# Sequence changes in an antibody Fv against Snaclec CHH-B subunit beta

The target is Snaclec CHH-B subunit beta, from the rattlesnake genus Crotalus.

Target sequence: DCPSDWSSYEGHCYRVFQQEMTWDDAEKFCTQQHTGGHLVSFRSSEEVDFLVSILKFDLFWMGWRDIWNERRLQWSDGTKVNYKAWSAEPECIVCRATDNQWLSTSCSKTHNVVCKF

Starting antibody Fv, heavy chain (HC) and light chain (LC): VH: QVQLQESGAELVRPGASVKLSCKASGYTFTDYTMNWVKQRPGQGLEWIGNINPYNGNTNYNQKFKDKATLTVDKSSNTAYIQLSSPTSEDSAVYYCTRGSGFFDYWGQGTTLTVSA VL: DIQLTQSPALMSASPGEKVTMTCSASSSVRAVYWYQQKPRSSPKPWIYLSKKLASGVPARFSGSGSGTSYSLTISSMEAEDAATYYCQQYTSDPRTFGGGTKLELK

Here is the predicted structure of the unmutated complex.
Amino acid sequence: DCPSDWSSYEGHCYRVFQQEMTWDDAEKFCTQQHTGGHLVSFRSSEEVDFLVSILKFDLFWMGWRDIWNERRLQWSDGTKVNYKAWSAEPECIVCRATDNQWLSTSCSKTHNVVCKF
Amino acid sequence: QVQLQESGAELVRPGASVKLSCKASGYTFTDYTMNWVKQRPGQGLEWIGNINPYNGNTNYNQKFKDKATLTVDKSSNTAYIQLSSPTSEDSAVYYCTRGSGFFDYWGQGTTLTVSA
Amino acid sequence: DIQLTQSPALMSASPGEKVTMTCSASSSVRAVYWYQQKPRSSPKPWIYLSKKLASGVPARFSGSGSGTSYSLTISSMEAEDAATYYCQQYTSDPRTFGGGTKLELK
Repeated sequence: DCPSDWSSYEGHCYRVFQQEMTWDDAEKFCTQQHTGGHLVSFRSSEEVDFLVSILKFDLFWMGWRDIWNERRLQWSDGTKVNYKAWSAEPECIVCRATDNQWLSTSCSKTHNVVCKF
Repeated sequence: QVQLQESGAELVRPGASVKLSCKASGYTFTDYTMNWVKQRPGQGLEWIGNINPYNGNTNYNQKFKDKATLTVDKSSNTAYIQLSSPTSEDSAVYYCTRGSGFFDYWGQGTTLTVSA
Repeated sequence: DIQLTQSPALMSASPGEKVTMTCSASSSVRAVYWYQQKPRSSPKPWIYLSKKLASGVPARFSGSGSGTSYSLTISSMEAEDAATYYCQQYTSDPRTFGGGTKLELK
């Protein structure tokens, strides 16, 4: 069972916070809310639909940071990816609740927090 | 039961700095952004700014940046707005309200009257 | 700043009438939020994310719209619905409210 003010879905607990933070602050905040707490992750479209049903806001952080470091980029000819000319700022992912799209944005911007454990 | 209890009505003279308070109860104060909203008679609602009680970060409507200062006291679960150099244009009801974008709980409002 | 223009500023409706009021944004917004305010009271959360009803809001209320054009509809007016309704956006700072629609019982 989930603590008071947390919603249950398929063995996990979720809580929506109307509080905007940078990604790093948001992740730290979630780890302080409960043992095993993190910014929300999604395993399926059904999980996203569940969360959207309890949201009060349209943009929120996802538990994915610095997407370029998480991707296995390759040149189609096999050349190793060791030169990059992207923006120097780290990129993080927000979810837009209105159409369930995932958008890349600067991790230093502030967005609402959804915690999962 | 979430409650936002604001301080009582104020009557001040122009130029006399004033500080209004909003005491939160029924929830964890540092979990939600606190906002201040101004309502003049017949003028509708204006967002002044907000403060994140978790880290103290503020975000102001530029119109109010030189007028309002937002602070919190975590130990008393209280948010404050200080209005500098009030004029008759600052006479209004001031609400504290919780949330980042959808304001889900509102204080009862504090009437500020600035008279000569 | 994104300006929200509400129309009409003032309207009347008899019990049972369908009521529709609009909120028009000066540029595209992701969603609008609606508040009901009665005299001598704080605004109350009413509709969020353009179309979802806040807790305790009667099912006769609905919200719709996208982009720059949003509306609040009451399918069948009741006396208790007489109030001023404000729309609000936070797509862009500063967060802004519309000028309000005052709905009176005829």

All structures and binding outcomes described here come from a structure prediction model; none were measured. Residues are numbered sequentially along each chain.

## HC S100L

The first design carries HC S100L, in CDR-H3, and scores far below the baseline, which here is the starting antibody. In the baseline, S100 packs on target residues Q18 and E20, hydrogen-bonds to Q18 through its backbone, and also hydrogen-bonds to N112. With leucine, the model finds no dependable placement for this residue against the target. A plausible reason is that leucine is bulkier than serine and cannot form serine's polar contacts. The baseline is unchanged.

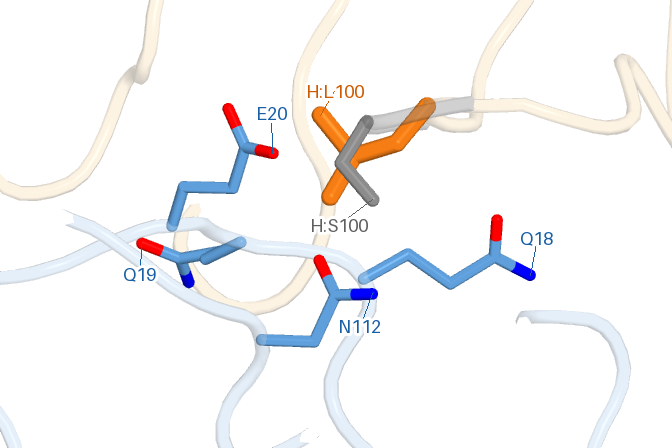
Close-up of HC S100L, with the old side chain in gray, the new one in orange, and target residues including Q18, E20 and N112 in blue. In every panel, a dashed line is a polar contact in that particular model; the text goes by what most predictions agree on, which may be fewer bonds.

## HC S100Q

HC S100Q places a longer but still polar side chain at the same position. The predicted effect is again strongly negative. As with leucine, the contacts of S100 with Q18, E20 and N112 are not replaced by any reliably modelled arrangement. Because glutamine is polar, polarity alone does not seem to be enough here; the larger size is the likelier problem. The starting antibody remains the baseline.

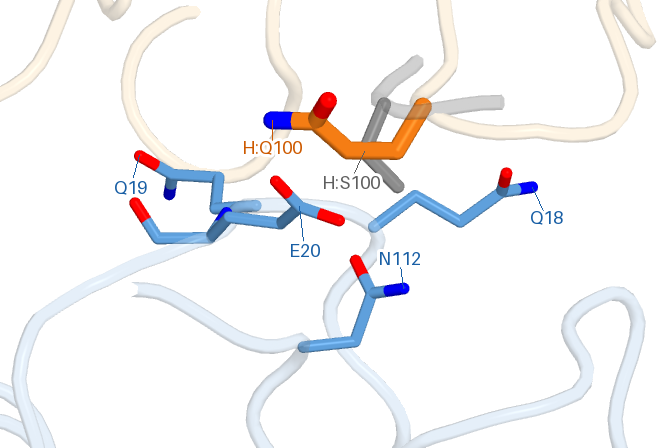
Close-up of HC S100Q, with target residues Q18, Q19, E20 and N112.

## HC Y54F

The mutation HC Y54F, in CDR-H2, is predicted to be neutral. Y54 packs on target M21 and F29 and hydrogen-bonds to Q32. Phenylalanine keeps the packing and loses the hydrogen bond, since it has no hydroxyl. The unchanged score suggests that the aromatic ring matters more than the bond to Q32. The baseline is kept.

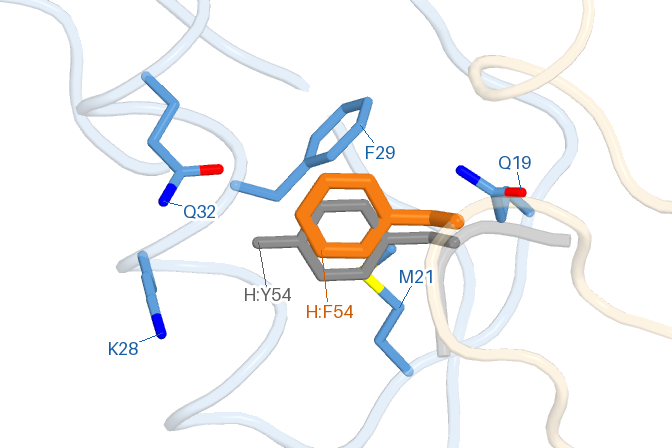
Close-up of HC Y54F, with target residues including M21, F29 and Q32.

## HC Y32P

HC Y32P, in CDR-H1, scores below the baseline. Y32 packs on target Q18, and its backbone hydrogen-bonds to Q19. Proline still packs on Q18 but loses the backbone bond. The neighboring HC D31 also shifts: it gives up its salt bridge with R15 and its packing on F29, and gains contacts with Q18 and Q19. The loss of a large aromatic side chain may contribute to the drop. The mutation is not carried forward.

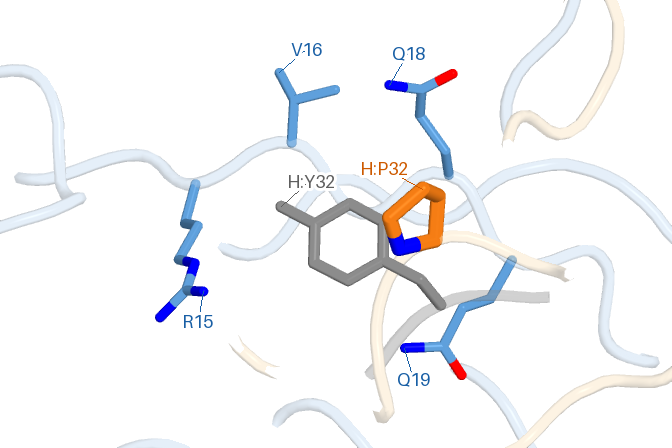
Close-up of HC Y32P, with target residues R15, V16, Q18 and Q19.

## HC Y32W

With HC Y32W, the design scores above the baseline and becomes the new one. Tryptophan retains both the packing on target Q18 and the backbone hydrogen bond to Q19. Nearby, HC N52 gains a hydrogen bond to Q19, while HC D31 loses its backbone bond to Q19 and its packing on F29, and LC L49 no longer packs on D58. The larger aromatic surface of tryptophan may explain the gain, though the listed contacts at position 32 itself do not change.

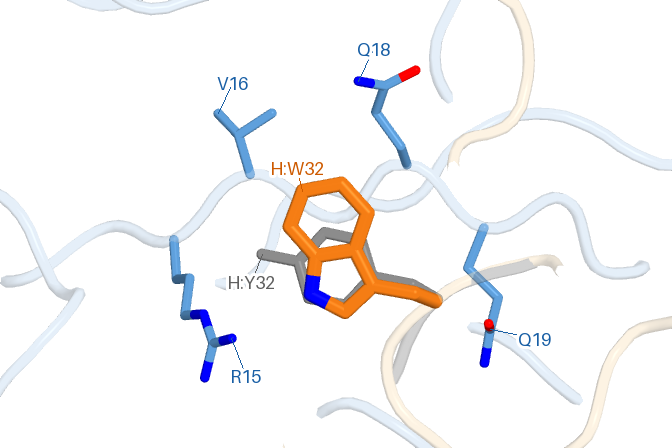
Close-up of HC Y32W, with target residues R15, V16, Q18 and Q19.

## HC G101D

HC G101D, in CDR-H3, is predicted to be neutral when added to the W32 baseline. G101 offers only a backbone hydrogen bond to target Q18. Aspartate keeps that bond, packs on F57 and hydrogen-bonds to N112, but it also sits near E20, which carries the same negative charge. LC Y90 loses its own hydrogen bond to N112. The new contacts may be offset by this repulsion and loss. The baseline stays as it was.

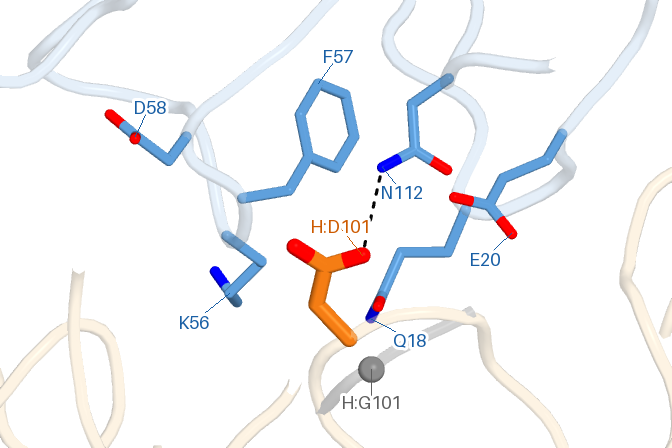
Close-up of HC G101D, with target residues including Q18, E20, F57 and N112.

## HC N55R

The predicted effect of HC N55R, in CDR-H2, is negative. N55 hydrogen-bonds to target D25. Arginine packs on D25 and forms a salt bridge with it, but also comes close to K28, another positive charge. Elsewhere, the backbone hydrogen bond from HC G101 to Q18 disappears. Repulsion from K28 could outweigh the attraction to D25. Asparagine is retained at position 55.

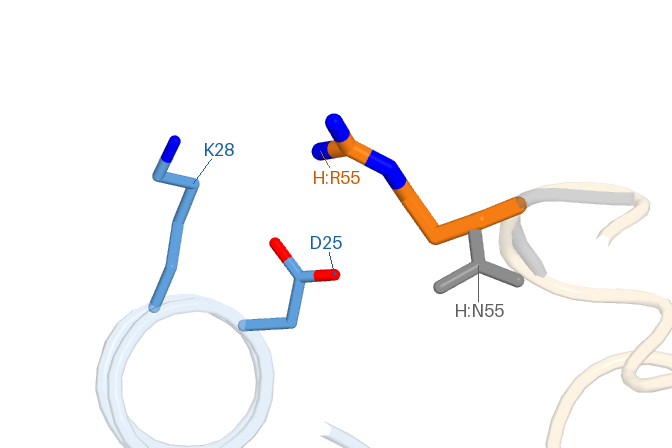
Close-up of HC N55R, with target residues D25 and K28.

## HC D31G

HC D31G scores about level with the baseline, even though it removes a charged contact. D31 forms a salt bridge with target R15 and packs on F17; glycine makes only light contact with the surrounding residues. HC T28 now hydrogen-bonds to R15 and packs on F17, and HC W32 packs on F17 too. Against this, hydrogen bonds from HC W32, HC N52 and LC Y90 are lost. The new contacts to R15 and F17 may compensate for the missing aspartate. The baseline does not change.

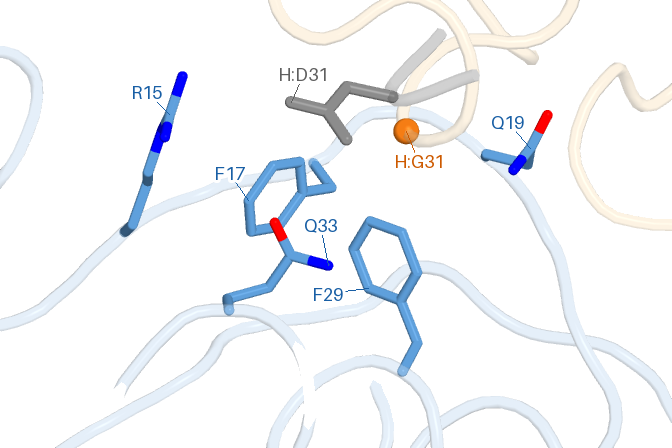
Close-up of HC D31G, with target residues including R15, F17 and Q19.

## HC T30Q + D31G

The paired mutations HC T30Q + D31G are also predicted to be neutral against the W32 baseline. Q30 keeps the backbone hydrogen bond that T30 makes to target Q19. The other changes match those seen with D31G alone, including the contacts of HC T28 with R15 and F17. Adding T30Q therefore makes no visible difference, perhaps because the contact at this position comes from the backbone. Neither mutation is carried forward.

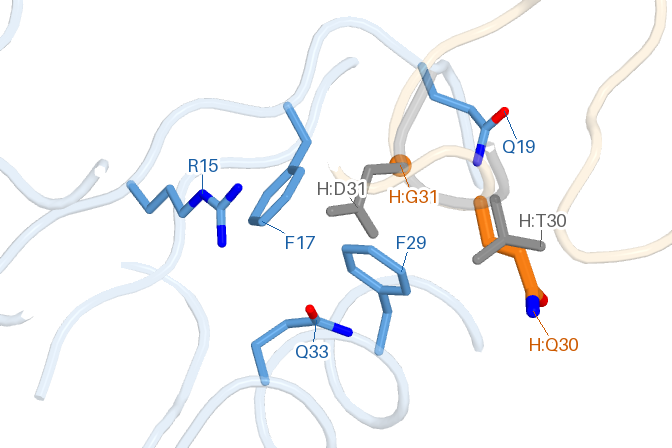
Close-up of HC T30Q + D31G, with target residues including R15, F17 and Q19.

## LC Y33F

LC Y33F, in CDR-L1, is predicted to be deleterious. The side chain of Y33 hydrogen-bonds to the backbone of target K56. Phenylalanine lacks the hydroxyl, and only a slight contact with K56 remains. LC Y90 turns from N112 to D58, and hydrogen bonds from HC N52 to E20 and from HC S100 to Q18 are lost. The missing polar group is the simplest explanation. Tyrosine stays in the baseline.

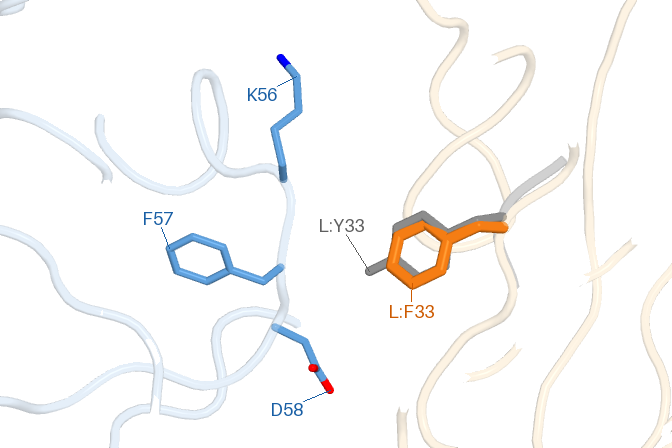
Close-up of LC Y33F, with target residues K56, F57 and D58.

## LC Y90V

The design with LC Y90V, in CDR-L3, scores about the same as the baseline. Y90 packs on target F57 and hydrogen-bonds to N112, whereas valine, smaller and nonpolar, holds no lasting contact. HC S100 exchanges a bond to Q18 for one to the backbone of Q19, and LC Y48 gains a hydrogen bond to K56. These gains may offset what is lost at position 90. The baseline is kept.

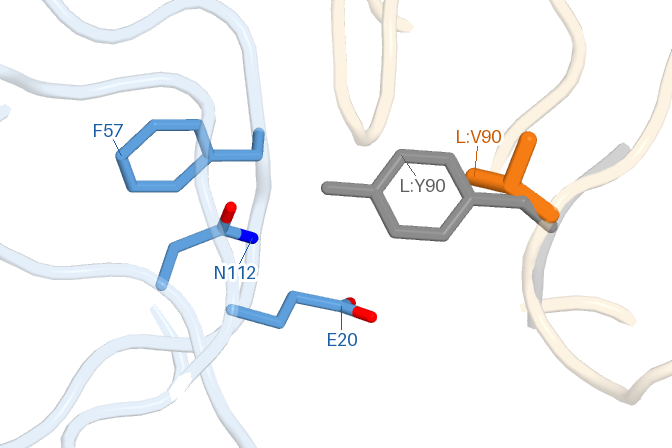
Close-up of LC Y90V, with target residues E20, F57 and N112.

## HC D31G + N55R

Combined on the W32 baseline, HC D31G + N55R scores above it, and the pair is carried forward. Here G31 forms a backbone-to-backbone hydrogen bond with target Q18, and R55 makes a salt bridge with D25. HC T28 again reaches R15 and F17, and HC W32 packs on F17, while hydrogen bonds from HC W32 and HC N52 to Q19 and E20 are lost. Unlike with N55R alone, no close approach to K28 appears, which may help. Since D31G alone is neutral and N55R alone is negative, the gain belongs to the pair.

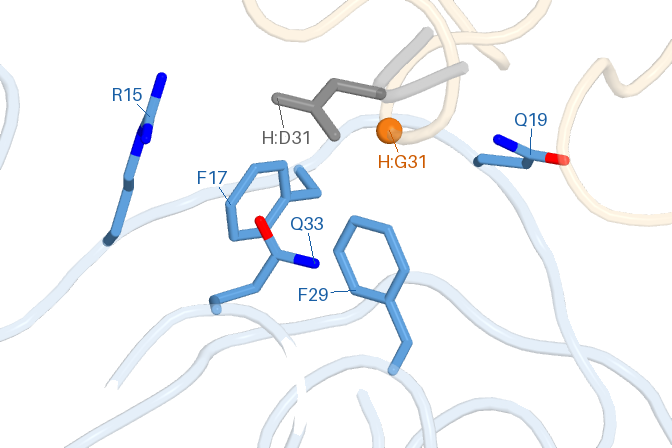
Close-up of HC D31G in the paired design, with target residues including R15, F17 and Q19.

## HC G99E

HC G99E, in CDR-H3, scores far below the new baseline. G99 makes only slight contact with target Q18, yet with glutamate in its place the model gives no trustworthy position for the residue. A likely reason is that a large, charged side chain does not fit where glycine has none. Glycine is retained.

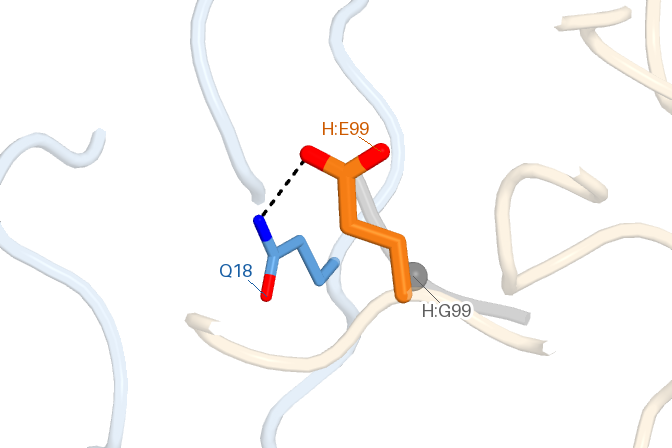
Close-up of HC G99E, with target residue Q18.

## HC G101D on the G31 and R55 background

HC G101D, now made alongside G31 and R55, is predicted to be beneficial and joins the baseline. D101 again keeps the backbone bond to target Q18, packs on F57 and hydrogen-bonds to N112, despite lying near the negative charges of E20 and D58. This time HC F102, LC Y33 and LC Y90 gain hydrogen bonds to Q18, K56 and D58, respectively, while HC S100 loses some contact with Q18. These additional bonds may account for the better result, but the contacts do not show why the background matters.

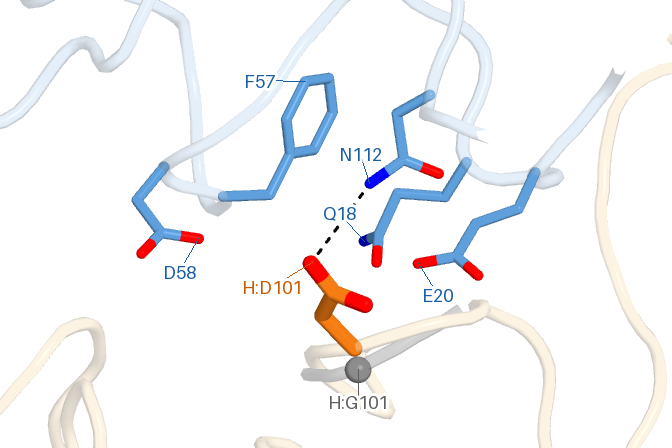
Close-up of HC G101D in the G31 and R55 background, with target residues including E20, F57, D58 and N112.

## HC Y54D

The predicted effect of HC Y54D is strongly negative. Y54 packs on target M21, D25 and F29, and its backbone hydrogen-bonds to Q19. Aspartate preserves only the backbone bond. HC D101 also exchanges its hydrogen bond to N112 for one to the backbone of D58. A small, negatively charged side chain probably cannot replace the aromatic packing. The baseline keeps tyrosine.

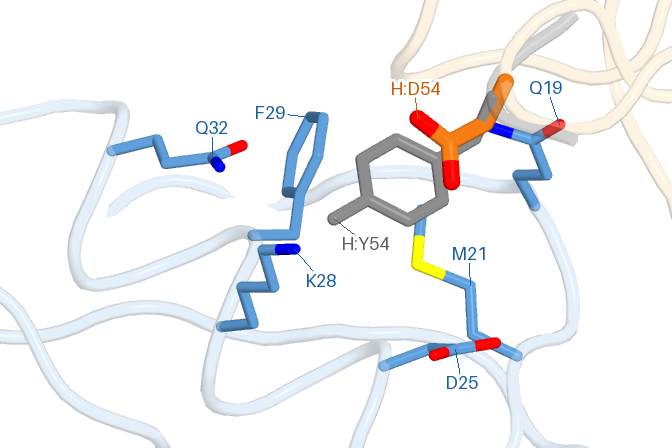
Close-up of HC Y54D, with target residues including M21, D25 and F29.

## Final design

The best design combines HC D31G, Y32W, N55R and G101D, and is predicted to bind far better than the starting antibody.

Final design, heavy and light chains: VH: QVQLQESGAELVRPGASVKLSCKASGYTFTGWTMNWVKQRPGQGLEWIGNINPYRGNTNYNQKFKDKATLTVDKSSNTAYIQLSSPTSEDSAVYYCTRGSDFFDYWGQGTTLTVSA VL: DIQLTQSPALMSASPGEKVTMTCSASSSVRAVYWYQQKPRSSPKPWIYLSKKLASGVPARFSGSGSGTSYSLTISSMEAEDAATYYCQQYTSDPRTFGGGTKLELK

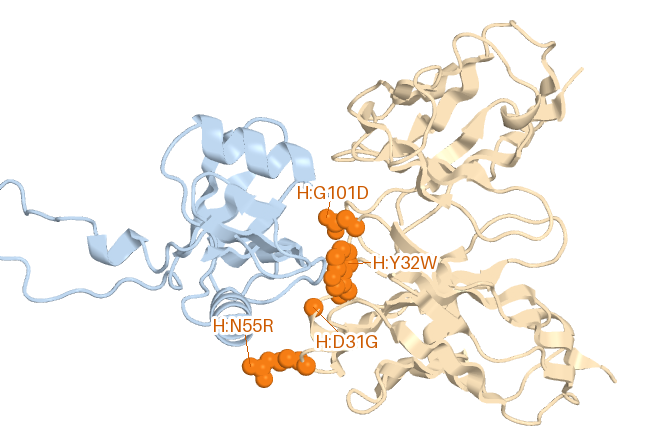
The whole final complex, with the target in pale blue, the binder in pale orange, and the side chains that differ from the start shown as orange spheres.

## What this target favors in a binder

The predictions favor a heavy chain that lies along the target's R15 to E20 stretch and reaches D25 and F29, with the light chain covering K56 to D58.

HC 54 needs an aromatic side chain against M21 and F29: phenylalanine serves as well as tyrosine, while aspartate fails badly. HC 32 favors a large aromatic, with tryptophan above tyrosine and proline below. In CDR-H3, HC 100 is best left as small, polar serine, and HC 99 as glycine; the larger replacements tried at both are strongly disfavored.

Charge needs more care. Arginine at HC 55 can pair with D25, but it is favorable only together with glycine at HC 31, and K28 lies nearby. Aspartate at HC 101 can reach N112 and F57, yet its benefit appears only in the later background, and E20 and D58 argue against adding more negative charge there.

On the light chain, the hydroxyl of Y33 is worth keeping for its bond to K56. LC 90 looks more tolerant, since valine was neutral, although that was tested only before the later heavy-chain changes. LC R30, which forms a salt bridge with D58, and LC L49, which packs on K56 to D58, look useful in the model but were never varied, so their importance remains open.